Scientist: An arginine on a target helix sits amid the greasy side chains of this site, within reach of both a loop and a helix of our minibinder. The target is a putative lipid carrier protein from an unclassified Cellvibrio.

Its sequence, possibly a single domain, is: MSRAARVVPDRLQQVALARSLNYALREAIAAGELDFFCDKLLNICVKDIGVQFSIRYRNHKLVVEHLQTEADLRFSASSYDLLLIATQRLDPDMLFFQRRLEMNGDTELGLGIKNLLASIELNTQLPPRIGAAVQQIAGYVARYR

The starting binder is: DEEEYFTKKDVKMMKKYAKEFMAAMGGEDAEEFDFDDDDEDYEDSEEYIELQFLYLLYVFFFP

Modelled complex:
């Protein structure tokens, strides 16, 4: 029986998440591709592992916070589906249609997030060994599902 | 300052979990991440970028 449900990221996890997101999206940020996110609050739920947190975008930087009760958009997906999206093995629109990817709230923010997910080129943005590890996990997940 | 940088304890913790992640992946390269633990005064290196990603992969996929 797993007791990892309802895990709120601790300080180390929040710092690591923020640094990793800002690193992976550094070119998109520089290009202004996250400007739609300014002054908005996004709640993330990674539903299979129970991790929940909030993301803001300000001063050209993503900020990870403890989950807030009110957000402009609530985004929910499994860790496996997020991995398959990020490695371009699954289309976010298909997962949304199948109700595996859920977005509730601000429609314009939701469209922006979906477009961002579809445009990410993680294989060019991650350190090579990390990209290889991510692809290895994704290949395993895709094979056994 | 703490919000943007890892403390010495943070780095030691991430190294522990990164080694466990690489062992779980079945790689023989786990020993290539065997940094000198006595030299703990460096920061903001690209080595920390890989370390933080390995740590997150462990947290998300090996709970």
């Amino acid at each position: 029986m797993s007791r990892a449900a309802r895990v709120v990221p601790d300080r180390l996890q929040q710092v690591a998440l923020a640094r990793s997101l800002n690193y992976a999206l550094r070119e998109a940020i520089a290009a202004g591709e996250l400007d739609f996110f300014c002054d908005k609050l996004l709640n993330i739920c990674v539903k299979d592992i129970g991790v929940q947190f909030s993301i803001r975008y300000r001063n050209h930087k993503l900020v990870v916070e403890h989950l807030q009760t009110e957000a402009d958009l609530r985004f929910s997906a499994s860790s496996y589906d997020l991995l398959l999206i990020a490695t371009q093995r699954l289309d976010p629109d298909m997962l949304f249609f199948q109700r595996r990817l859920e977005m509730n709230g601000d429609t314009e923010l939701g469209l922006g997030i979906k477009n961002l997910l579809a445009s990410i080129e993680l294989n060019t943005q991650l350190p090579p060994r990390i990209g290889a590890a991510v692809q290895q996990i994704a290949g395993y997940v895709a094979r056994y599902r | 300052d703490e919000e943007e940088y890892f403390t010495k304890k943070d780095v030691k913790m991430m190294k522990k979990y990164a080694k466990e992640f690489m062992a779980a992946m079945g790689g023989e390269d786990a020993e290539e991440f065997d940094f000198d633990d006595d030299d703990e005064d460096y920061e903001d290196s690209e080595e920390y970028i890989e370390l933080q990603f390995l740590y997150l992969l462990y947290v998300f996929f090996f709970p």

What do the binder mutations D10I, M25S and D29Y do?

Colleague: Every structure and binding effect here is computed rather than measured. That variant is computed to be strongly unfavorable. Binder D10 originally forms a salt bridge with target R11, and binder M25 lies against target Q136 and I137, while binder D29 has no steady partner. No reliable pose emerges, so blaming the lost charge or packing is only an inference.

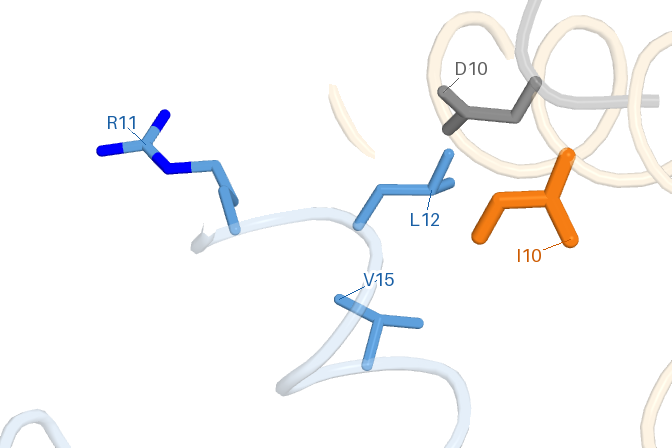
D10I beside target R11, L12 and V15, with the old side chain gray, the new one orange and target residues blue. Here and below, any dashes link polar atoms that lie close in one sampled model; the text goes by what most predictions agree on, which may be fewer bonds.

Scientist: What about E3K with L54V?

Colleague: The pair is computed to be neutral, so the start remains the current lead. Binder position 3 gives up only a glancing contact with target V15, and the shorter valine just reaches target I130, with no evident net cost.

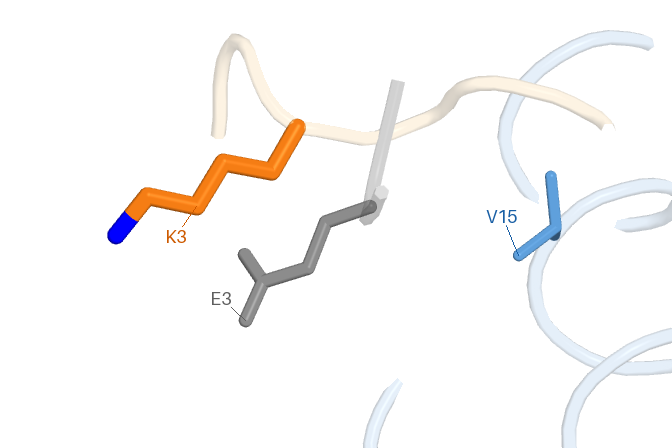
E3K near target V15.

Scientist: And F6V with F53S?

Colleague: That is computed to be unfavorable. Binder F53, on helix 2, spans target S20, Y23, L126, P127 and I130, whereas serine reaches only I130. In the binder's opening loop, valine loses target A16 and R19. Both replacements probably cover too little surface.

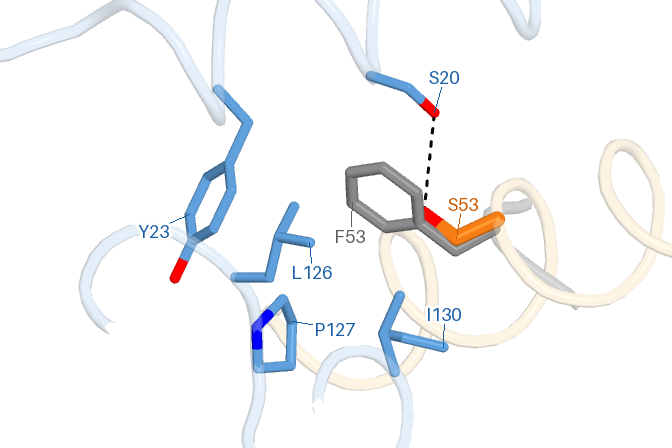
F53S among target S20, Y23, L126, P127 and I130.

Scientist: How do D44E, Q52D and L56D fare?

Colleague: They are computed to be strongly unfavorable, and the binder cannot be placed reliably. Binder L56 normally rests on target A16 and L17, and binder Q52 hydrogen-bonds to target R19 and S20. Burying carboxylates there would plausibly cost much, because they must shed water.

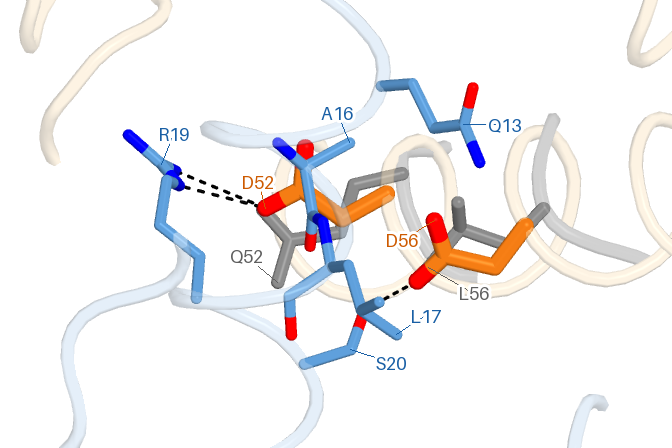
L56D and Q52D with target A16, L17, R19 and S20.

Scientist: Suppose the mutations are D10V and M14W.

Colleague: The effect is computed to be very unfavorable. Both original helix 1 residues touch target L12. Valine cannot pair with target R11 and tryptophan may crowd the leucine, but there is no dependable pose to check.

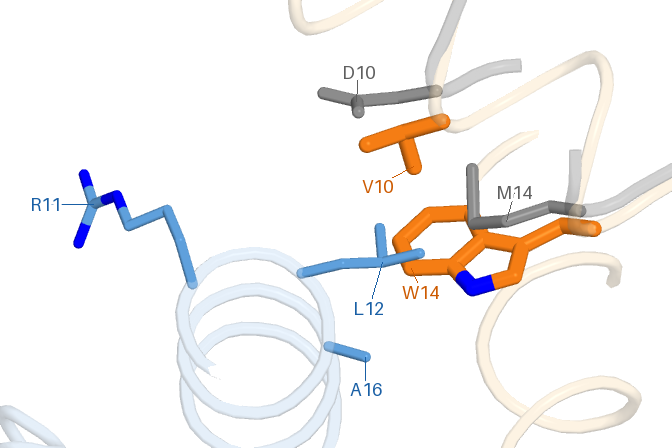
M14W and D10V with target R11, L12 and A16.

Scientist: What happens with F6I and L56V?

Colleague: This variant is computed to be unfavorable. Isoleucine keeps target V15 and R19 but loses L12 and A16, while valine retains the leucine's partners. Some polar links elsewhere also disappear. Being hydrophobic seems insufficient without the reach or shape to match.

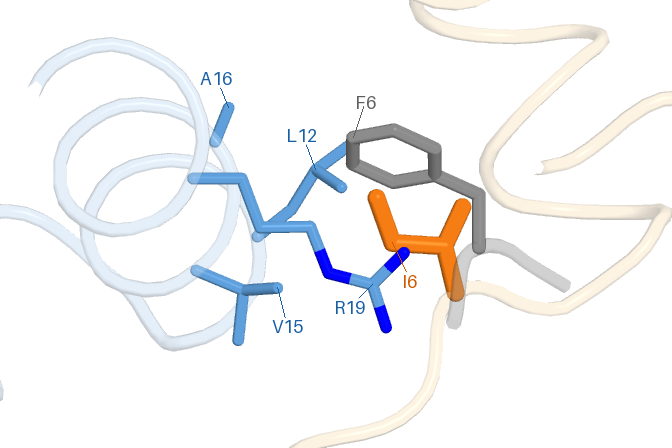
F6I against target L12, V15, A16 and R19.

Scientist: And D10Q plus Y55E?

Colleague: Together they are computed to be strongly unfavorable. Glutamine still touches target L12 but lacks the salt bridge to R11. Binder Y55 covers target L12, Q13 and A16, of which glutamate keeps only L12. Either loss could matter.

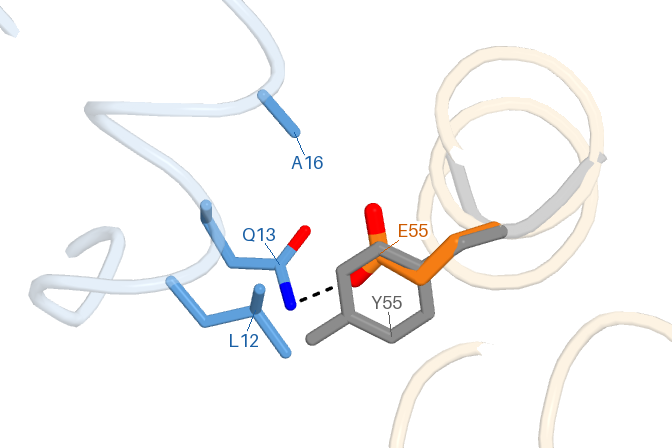
Y55E beside target L12, Q13 and A16.

Scientist: What of E4F with E43Q?

Colleague: That is computed to be favorable and becomes the current lead. Binder position 4 trades a salt bridge with target K61 for packing against target A18, R19, K61 and V63, keeping its backbone hydrogen bond to R19. Binder Q43 adds another to that arginine. Long basic side chains have greasy stems that may suit a ring, though either mutation could supply the gain.

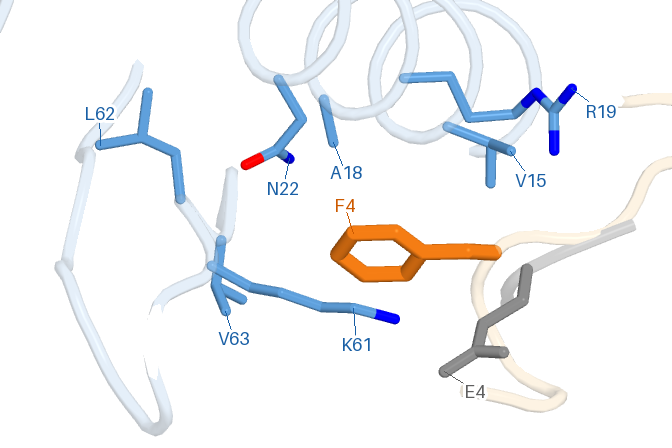
E4F among target A18, R19, K61 and V63.

Scientist: From there, what do D44L, Y55W and L57V do?

Colleague: The trio is computed to be unfavorable. In the current lead, binder D44 forms a salt bridge with target R19, which leucine cannot. Tryptophan exchanges target Q13 for V8, and valine only grazes target V134. Binder helix 1 also loses contacts with target L12 and I137, suggesting a disturbed fit.

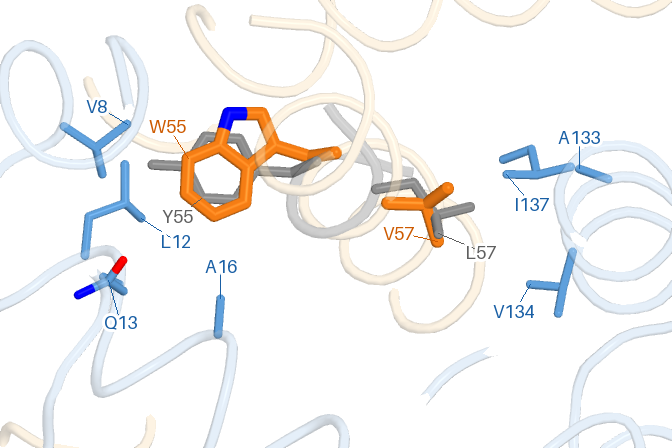
Y55W and L57V with target V8, L12, Q13, A16, V134 and I137.

Scientist: How about Q43H and F60I?

Colleague: They are computed to be neutral and are not kept. Histidine preserves the backbone hydrogen bond to target R19. Binder F60 lies against target L17, V46 and I49, whereas isoleucine merely brushes target I49 and S79, so that ring appears dispensable.

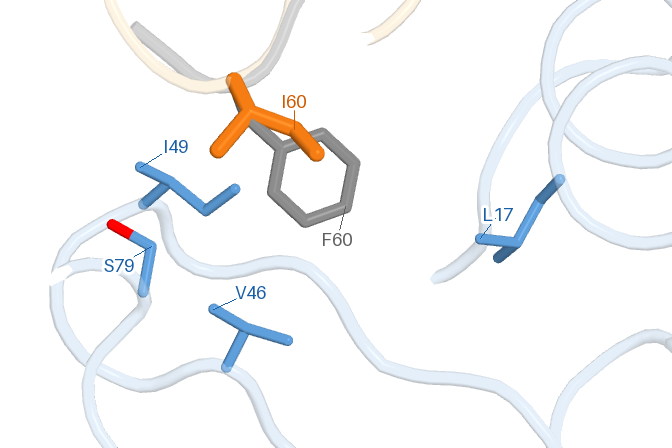
F60I near target L17, V46, I49 and S79.

Scientist: And D10Y with Q52Y?

Colleague: By a wide margin, that is computed to be unfavorable. Binder Y10 touches target P9 and L12 but forfeits the salt bridge to R11. Binder Y52 replaces hydrogen bonds with packing against target A16 and R19. Its bulk may displace the opening loop, since binder F4 and F6 lose contacts there.

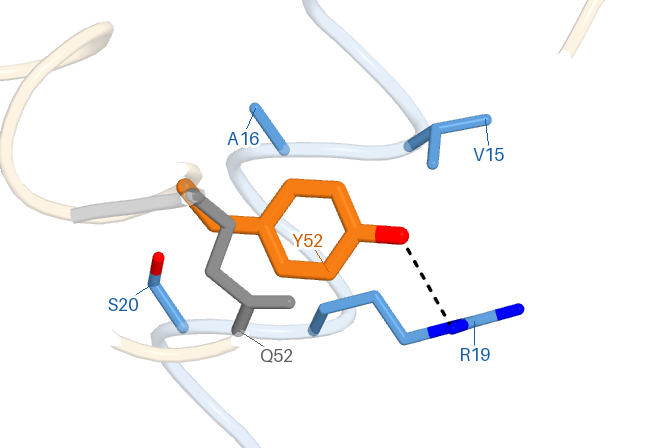
Q52Y beside target V15, A16, R19 and S20.

Scientist: What comes of F6L, I49D and F53L?

Colleague: The combination is computed to be unfavorable. Binder L6 retains only target V15, and binder L53 only target Y23 and L126. Binder D49 gains a salt bridge to target R19, but binder D44 loses its own. Leucines apparently cannot match the rings' broad coverage.

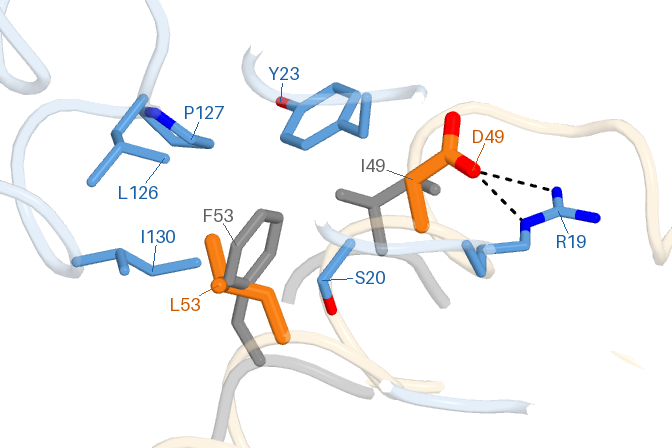
F53L and I49D with target R19, Y23, L126, P127 and I130.

Scientist: What about E3Y, Y48F and Y55F?

Colleague: These are computed to be favorable, and all three enter the current lead. Without its hydroxyl, binder F55 exchanges polar target Q13 for nonpolar V8, keeping L12 and A16. Binder M13 and Y17 also reach target V8, suggesting a snugger hydrophobic cluster. Binder Y3 and F48 only skim the target, although their share cannot be separated.

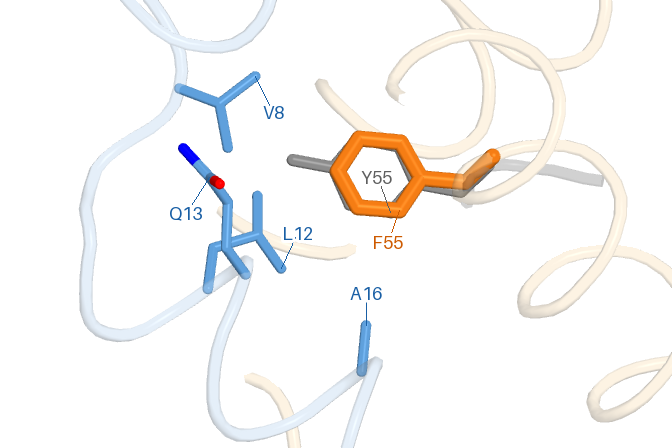
Y55F against target V8, L12, Q13 and A16.

Scientist: And F4A, Q43D and F53T?

Colleague: That variant is computed to be strongly unfavorable. Binder positions 4 and 43 both lose their backbone hydrogen bonds to target R19, alanine leaves target K61, and threonine holds only target I130. Two separate patches are probably weakened at once.

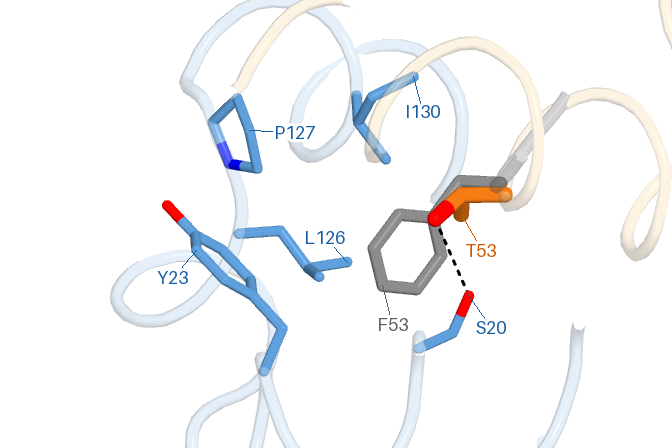
F53T among target S20, Y23, L126, P127 and I130.

Scientist: How does Y17M with E32A compare?

Colleague: It is computed to be neutral, so the current lead stands. Methionine meets target V8 as tyrosine does. Alanine removes a salt bridge to target R129, which suggests that this pairing contributes little.

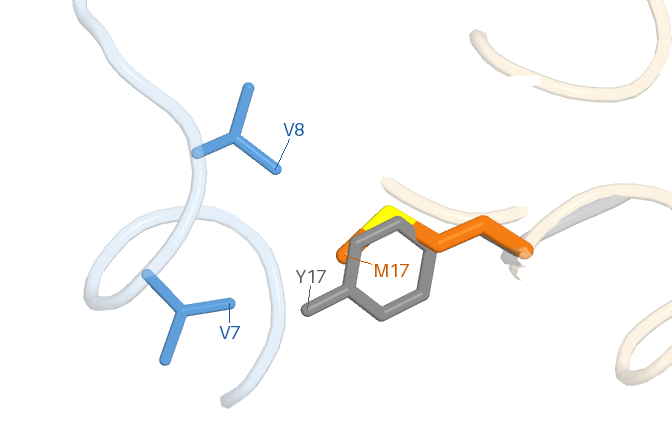
Y17M near target V7 and V8.

Scientist: What do Q52P and L54Y do?

Colleague: The pair is computed to be favorable and joins the current lead. Proline gives up the hydrogen bonds to target R19 and S20 and sits against A16, while tyrosine keeps the leucine's contact with target I130. Binder Y3 and F4 gain target V63 and L62 respectively, but other contacts vanish, including binder D44's salt bridge. Proline often strains a helix, and the contacts do not clearly explain the gain.

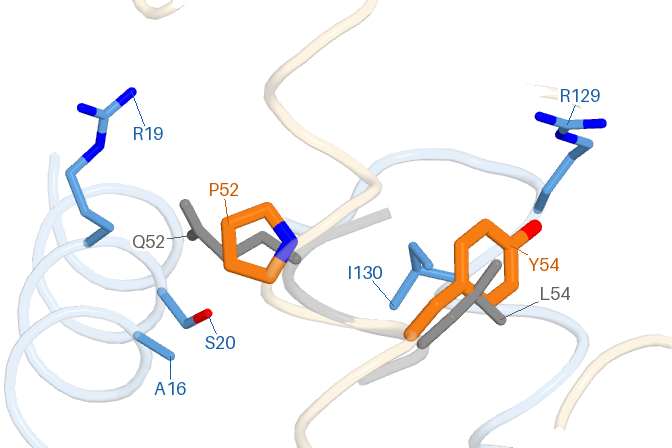
Q52P and L54Y with target A16, R19, S20, R129 and I130.

Scientist: And E2D, D10E and M22Y?

Colleague: Their effect is computed to be neutral, and none is carried forward. Binder E10 preserves both the salt bridge to target R11 and the contact with L12, so charge seems to matter more than length. Binder D2 and Y22 only graze target R11 and R129 respectively.

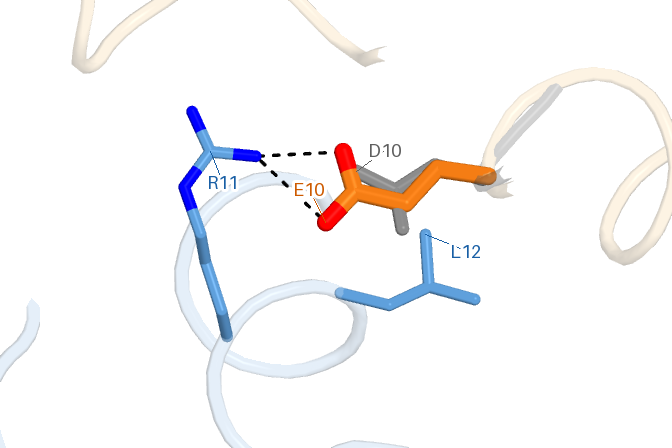
D10E beside target R11 and L12.

Scientist: Which design is best overall?

Colleague: The one carrying E3Y, E4F, E43Q, Y48F, Q52P, L54Y and Y55F is computed to be far more favorable than the start, with a confidently predicted interface.

Its sequence is: DEYFYFTKKDVKMMKKYAKEFMAAMGGEDAEEFDFDDDDEDYQDSEEFIELPFYFLLYVFFFP

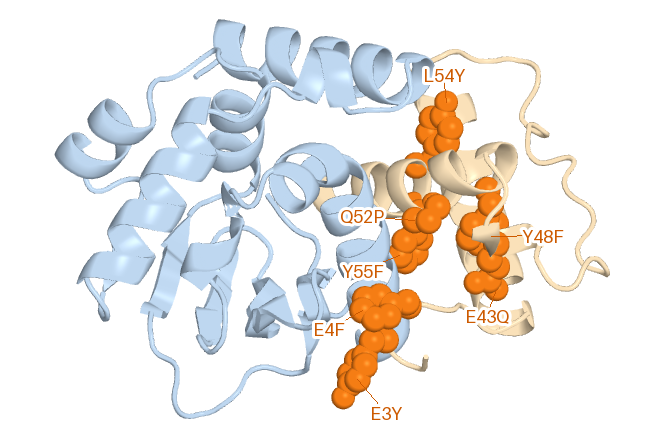
The whole final complex, with the target pale blue, the binder pale orange and side chains that differ from the start as orange spheres.

Scientist: So what does this target want from a binder?

Colleague: The predictions favor broad hydrophobic coverage and one well-placed acid, though the mutations come in groups, so individual roles are inferred. They favor phenylalanine at binder position 53 between target Y23 and I130, at 6 across target L12 to R19, at 4 against the target strand from K61 to V63, and at 55 beside target V8 and L12. Leucines suit binder positions 56 and 57, facing target L17 and V134. Binder position 10 does best with aspartate or glutamate opposite target R11, while target R19 takes backbone hydrogen bonds from the binder's loops, and compact proline fits binder position 52.

They disfavor variants that remove that acid, shrink the rings at binder positions 4, 6 or 53, put carboxylates at 52, 55 or 56, or bring a bulky ring to 52.